# Mutating a minibinder against a DUF1540 protein

The target is a DUF1540 domain-containing protein from Candidatus Firestonebacteria.

Target sequence: MIRKEKSQDRCKDLAGSIVKACKVESCSFNRNSRCHALAITIGDGSRPRCDTFVQEKAEGGIETETVVGACKVASCGHNKNLICKANFIDIIFRNKYPHCNTFQTKYLLKV

Starting binder: NLSRKRRARLAKRQYLKYVKDLEEILKSIDDKKLRRNVKVRIRYFEKKAKQVTSEEDVKHVEIFYNIVVVAVQ

Backbone model:
């Protein structure tokens, strides 16, 4: 019986969510529409924007799935105490900056 | 008031301690790609340090710190 503990599984336990896809090919962590950062953070300025976006020429990234670290977007229904509880998120380029496309406001305007 | 100012100062010290501890962990990371990944994030947290005023800010860097600790084991 192999008794290997994968650090990536433990990272997922701490984070709660993963980045399934990222369409922001200009990011140094992006490879083939996937994020390869260890973790991202979201919500600088309280908007659902990826704070980890970097346009430096770097051979950054790792082979494991990127986890979602802290998210400051308290208005998102997936946010529980800075932890994203969505099964996964997608990042898209919107208004010239990477945005969490999984954002869903927990406040609905009644019609 | 003084209580709110003391909590903000404490938060900034706790935040900077996490940043310092991340810098020490960085020195022990052998994987070049992981090391660069962590270094870029340390740079981000350092830039934000001047804006730290709350326990939420501390939790922000703390969550990343805990992920790094697990990742390097």
């Amino acid at each position: 019986m192999i008794r290997k503990e994968k650090s990536q599984d433990r990272c997922k336990d701490l984070a709660g969510s993963i980045v399934k896809a990222c369409k922001v090919e200009s990011c140094s962590f992006n490879r083939n529409s996937r994020c390869h950062a260890l973790a991202i953070t979201i919500g600088d300025g309280s908007r659902p924007r990826c704070d980890t976006f970097v346009q430096e020429k770097a051979e950054g990234g790792i082979e494991t799935e990127t986890v979602v670290g802290a998210c400051k977007v308290a208005s998102c229904g997936h946010n529980k105490n800075l932890i994203c509880k969505a099964n996964f998120i997608d990042i898209i380029f919107r208004n010239k900056y990477p945005h969490c496309n999984t954002f869903q406001t927990k406040y609905l305007l009644k019609v | 008031n003084l209580s709110r100012k003391r909590r903000a100062r404490l938060a900034k010290r706790q935040y900077l301690k996490y940043v310092k501890d991340l810098e020490e962990i960085l020195k022990s990371i052998d994987d070049k790609k992981l090391r660069r990944n962590v270094k870029v994030r340390i740079r981000y947290f350092e830039k934000k340090a001047k804006q730290v005023t709350s326990e939420e800010d501390v939790k922000h860097v703390e969550i990343f710190y805990n992920i790094v600790v697990v990742a390097v084991q």

None of these binders has been made or assayed, so every structure and binding effect is a prediction.

## 1. L34->P

Predicted binding with L34->P worsens sharply. L34, in the binder's second helix, rests against target L38 and I62, whereas the proline candidate has no reliable placement on the target. Proline lacks a backbone NH, so it probably distorts the helix as well as shortening the side chain.

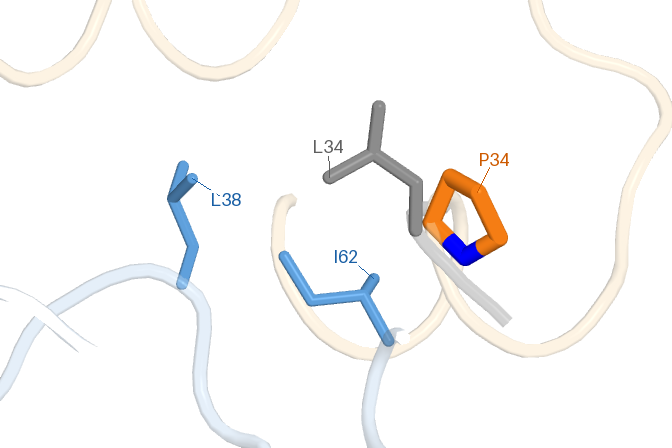
L34->P near target L38 and I62, overlaid on the earlier pose, with the old side chain gray, the new one orange and target residues blue. These views use one predicted model apiece and draw its polar contacts as dashes; some don't hold up in repeat predictions, and the text doesn't count them.

## 2. L34->K/I63->W

L34->K/I63->W is flagged as probably far looser than the incumbent, still the starting design. The model cannot settle on a bound arrangement. Lysine brings charge to a hydrophobic contact, while tryptophan adds bulk in the third helix, where I63 meets target G69, A70 and I83. Either could be responsible.

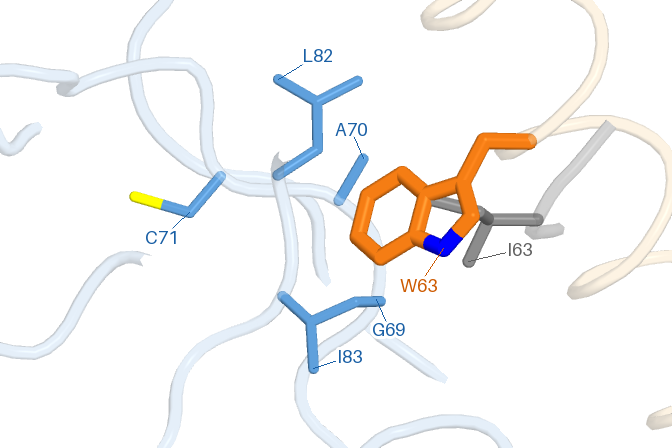
I63->W overlaid on the earlier pose, with target G69, A70, C71, L82 and I83.

## 3. R43->I

After R43->I, the binder is predicted to hold the target about as tightly as the incumbent does. Neither side chain makes a lasting target contact, which likely explains the tolerance. Binder R41 gains a salt bridge and Y44 a hydrogen bond to target D51, without evident benefit. The mutation is not kept.

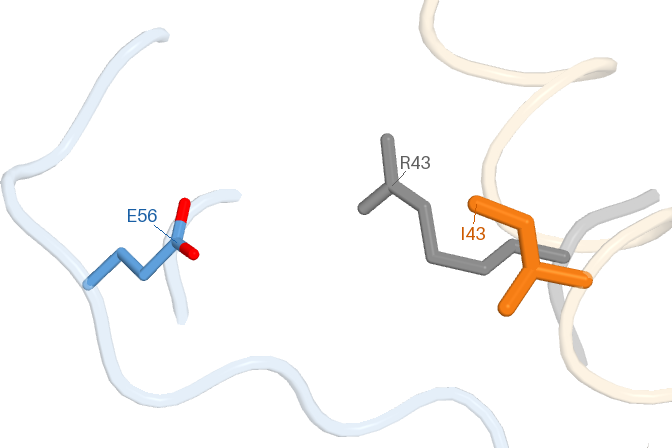
R43->I with target E56.

## 4. V40->I/I67->D

When V40->I/I67->D is modeled, the complex is severely destabilized. No dependable pose emerges. In the incumbent, V40 touches target F29, and I67 fills a hydrophobic patch formed by target C11, L14, L38, A39 and V67. Burying a carboxylate there is the likelier problem, although the two mutations are not separated.

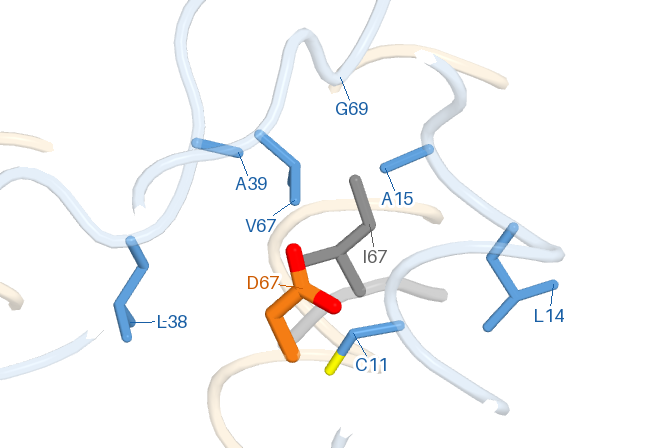
I67->D with target C11, L14, A15, L38, A39, V67 and G69.

## 5. Y44->K/I63->V/F64->E

Computed binding with Y44->K/I63->V/F64->E falls steeply. The candidate's position on the target is uncertain. Y44 originally lies against target D51, which lysine could complement. However, valine offers less surface to target G69, A70 and I83, and glutamate puts charge where F64 covers target A39. Losing hydrophobic cover is a plausible cause.

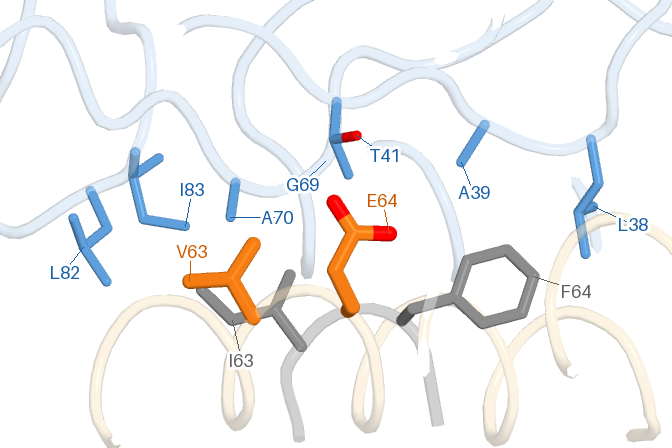
I63->V/F64->E overlaid on the earlier pose, with target L38, A39, T41, G69, A70, L82 and I83.

## 6. L34->W/I63->L

L34->W/I63->L is probably much looser than the incumbent. W34 keeps target L38 and I62 and also reaches I2, while L63 leaves target G69, A70 and I83 for L82. Binder R41 loses its hold on target T41, D51 and T52, bonding to the A39 backbone instead, and binder K48 approaches the like-charged target K72. This suggests a shifted, poorer fit that cannot be assigned to either mutation alone.

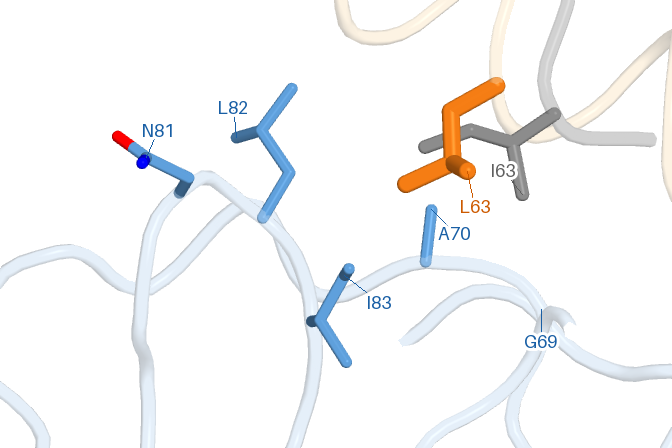
I63->L with target G69, A70, N81, L82 and I83.

## 7. N37->D/R41->P

After N37->D/R41->P, the modeled binder grips more loosely than the incumbent. D37 retains the asparagine's contacts with target F29, A37 and L38 and adds G61. P41 only grazes target T52, giving up the arginine's hydrogen bonds to target T41 and the D51 backbone. Binder L34 also leaves target L38 and I62. Lost bonds and proline's strain on the second helix could both contribute.

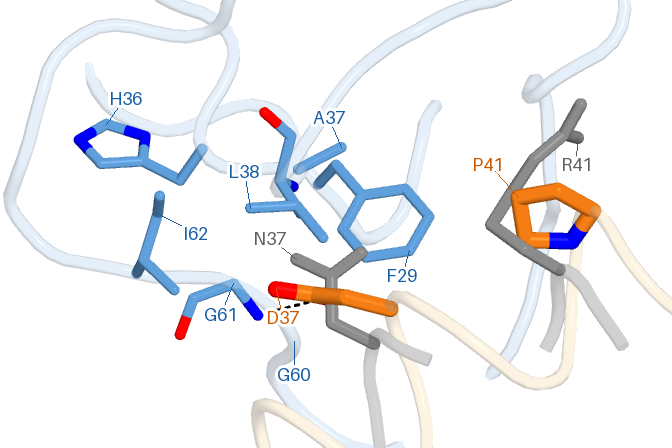
N37->D/R41->P with target F29, H36, A37, L38, G60, G61 and I62.

## 8. I67->V

Modeling I67->V destabilizes the complex. Valine still touches target L38 and V67 but no longer reaches C11, L14 or A39, and binder V70 also loses target L14. New polar contacts with target T41 and D51 do not compensate. This isolated loss of one carbon suggests that the patch needs filling, and that hydrophobicity alone is insufficient.

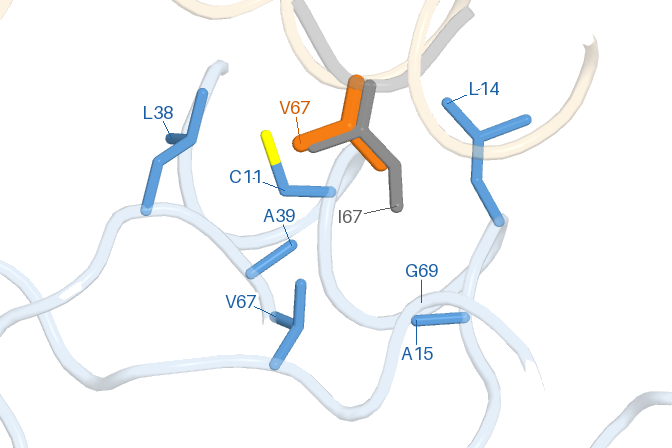
I67->V with target C11, L14, A15, L38, A39, V67 and G69.

## 9. R41->H/I63->L

Predicted binding with R41->H/I63->L improves. H41 exchanges the arginine's contacts at target T41, D51 and T52 for packing against L38 and a hydrogen bond to the A39 backbone. L63 lies against target A70 and L82, giving up G69 and I83. The compact, polar ring may suit the strand's edge better than arginine does. Leucine also appears in candidate 6, so its effect may depend on its partners. Both mutations carry forward in the new incumbent.

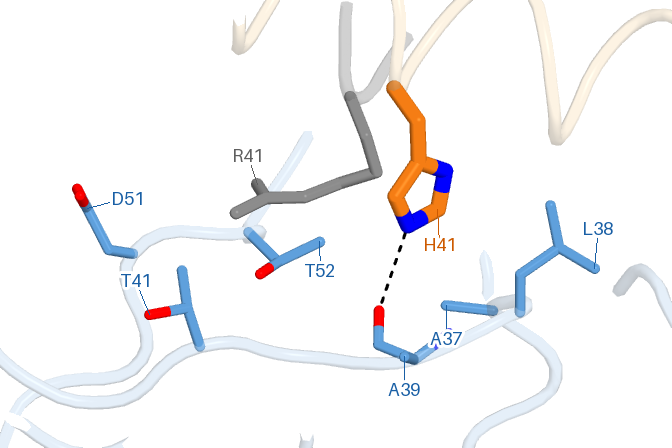
R41->H with target A37, L38, A39, T41, D51 and T52.

## 10. R36->N/F64->W

R36->N/F64->W is flagged as probably far weaker than the incumbent. R36 hydrogen-bonds to target S28, forms a salt bridge with target E56 and touches E59, whereas the shorter, neutral asparagine only brushes target E59 and G60. F64 covers target A39, I40, T41 and G69, but tryptophan keeps only A39. Lost charge pairing and an oversized ring are both reasonable explanations.

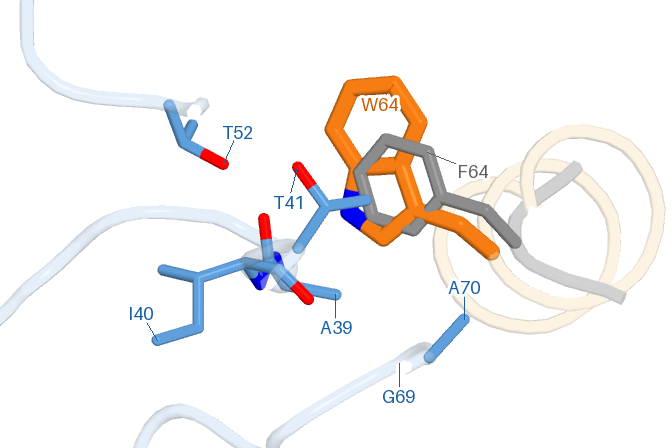
F64->W with target A39, I40, T41, T52, G69 and A70.

## 11. V38->N/D57->R

After V38->N/D57->R, the binder is expected to hold on far more loosely than the incumbent. Binder position 38 has only a glancing contact with target L38 either way. At 57, a salt bridge to target K72 becomes a meeting of positive charges. Binder R36 also loses target S28 and E56. Repulsion is the clearest suspect, though asparagine could weaken the second helix too.

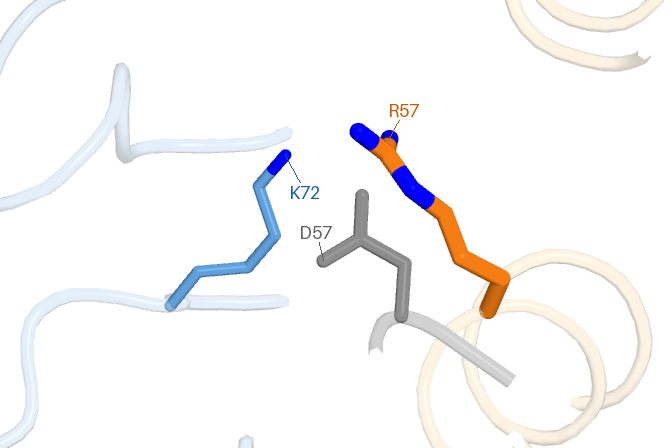
D57->R with target K72.

## 12. V38->W/H41->N/Y44->N

In the model, V38->W/H41->N/Y44->N greatly destabilizes the complex. No trustworthy pose remains. The incumbent's V38 and Y44 touch the target only lightly, while H41 engages target L38 and the A39 backbone. Losing that ring may matter, as may adding a bulky tryptophan and two weak helix formers to one helix.

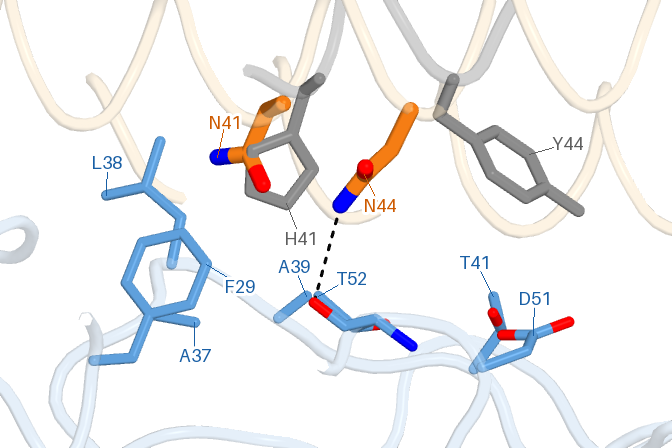
H41->N/Y44->N with target F29, A37, L38, A39, T41, D51 and T52.

## 13. N37->S/H41->Q

Computed binding with N37->S/H41->Q worsens. N37 touches target F29, A37 and L38 and bonds to the H36 and L38 backbone. Serine keeps only the packing against L38 and bonds to the target G61 backbone instead. Q41 preserves the hydrogen bond to target A39 but loses the histidine's contact with L38. That bond alone is apparently not enough, although either mutation could cause the decline.

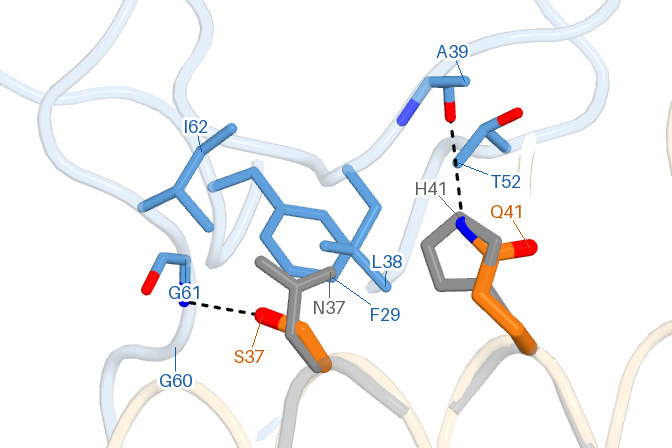
N37->S/H41->Q with target F29, L38, A39, T52, G60, G61 and I62.

## 14. H60->Y

H60->Y is flagged as probably tighter than the incumbent. Tyrosine keeps the histidine's contacts with target T41, A70, C71 and K72, extends to I42 and hydrogen-bonds to D51. Binder Y44 also gains hydrogen bonds to target T41 and D51. A longer aromatic side chain with a polar tip seems well matched to this partly hydrophobic, partly charged surface. As the only mutation, it earns the credit, and the candidate becomes the incumbent.

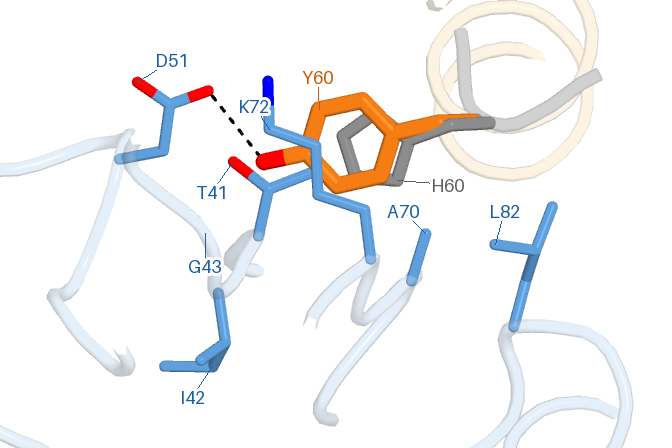
H60->Y with target T41, I42, G43, D51, A70, K72 and L82.

## 15. A71->Y

After A71->Y, the binder's predicted hold is much looser than the incumbent's. Alanine touches target L38, and tyrosine adds C11 and T64. Farther away, though, binder H41 loses target L38, and binder Y44 loses its bond to target T41 and its contact with T52. The large ring may wedge the binder out of its preferred position.

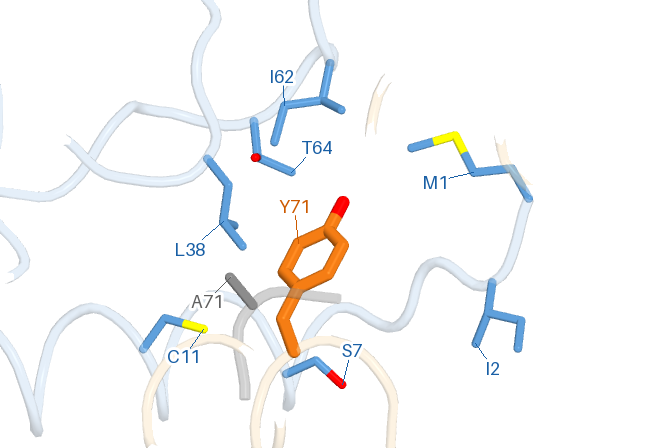
A71->Y with target M1, I2, S7, C11, L38, I62 and T64.

## 16. N37->S/Y44->K/F64->Y

When N37->S/Y44->K/F64->Y is modeled, the complex is stabilized. S37 keeps target F29 and the bond to the L38 backbone, with a smaller footprint than asparagine. K44 gives up the tyrosine's hydrogen bonds to target T41 and D51, but stays against D51 and T52 and bonds to the F53 backbone. Y64 retains target A39 and T41 while losing I40 and T52.

Binder H41 shifts from target L38 and A39 to T41, binder K33 pairs with target E63, and binder K48 escapes its like-charge contact with target K72. Better electrostatics may explain the gain. Since S37 and K44 also occur in weaker candidates, the credit belongs to the combination, and all three mutations are kept.

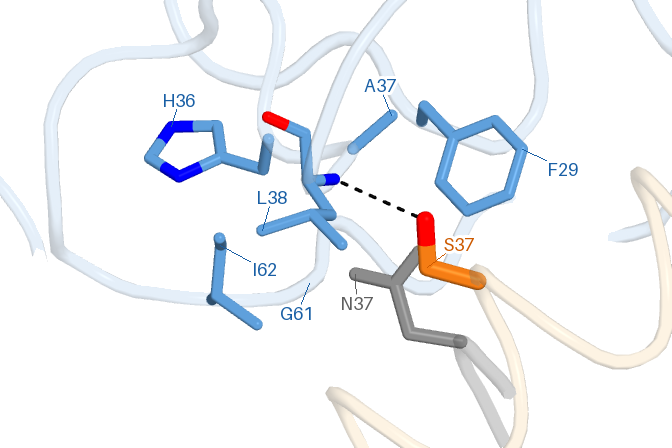
N37->S with target F29, H36, A37, L38, G61 and I62.

## The resulting design

Candidate 16 is the best overall, with a confidently modeled interface and far better predicted binding than the start. It carries N37->S/R41->H/Y44->K/H60->Y/I63->L/F64->Y.

Final binder: NLSRKRRARLAKRQYLKYVKDLEEILKSIDDKKLRRSVKVHIRKFEKKAKQVTSEEDVKYVELYYNIVVVAVQ

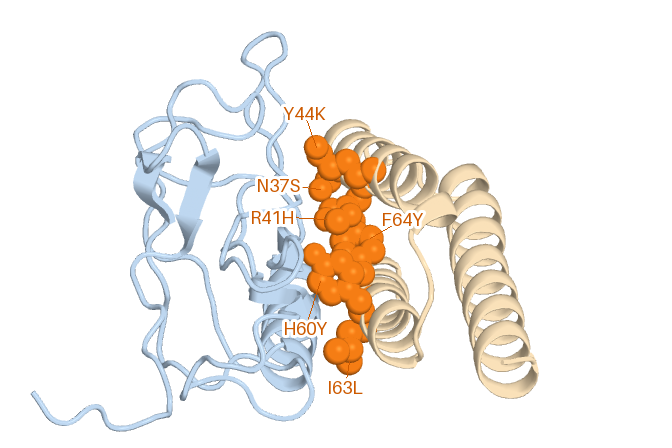
The whole final complex, with the target pale blue, the binder pale orange and side chains that differ from the start as orange spheres.

## What this target wants

The predictions favor a closely fitted third helix. Single mutations give the firmest evidence: isoleucine over valine at binder position 67, in the patch around target C11, L14 and L38; a small residue at 71; and tyrosine at 60, reaching from target A70 to D51. The best design also uses L63 against target L82, Y64 over target A39 and T41, and V70 beside target L14.

On the second helix, they favor L34 against target L38, a small polar residue at 37 that bonds to the target backbone, and histidine at 41, although support for the last two comes only from combined mutations. Complementary charges complete the interface: binder K33 with target E63, binder R36 with target E56 and E59, binder K44 and K48 near target D51, and binder D57 with target K72. Binder R43 tolerates isoleucine in the starting design but pairs with target E56 in the final one.

The predictions disfavor proline in the second helix, a shorter side chain at 67 and a bulky one at 71. Less directly, they argue against tryptophan at 34, 63 or 64, charge at 34, 64 or 67, and a positive residue facing target K72.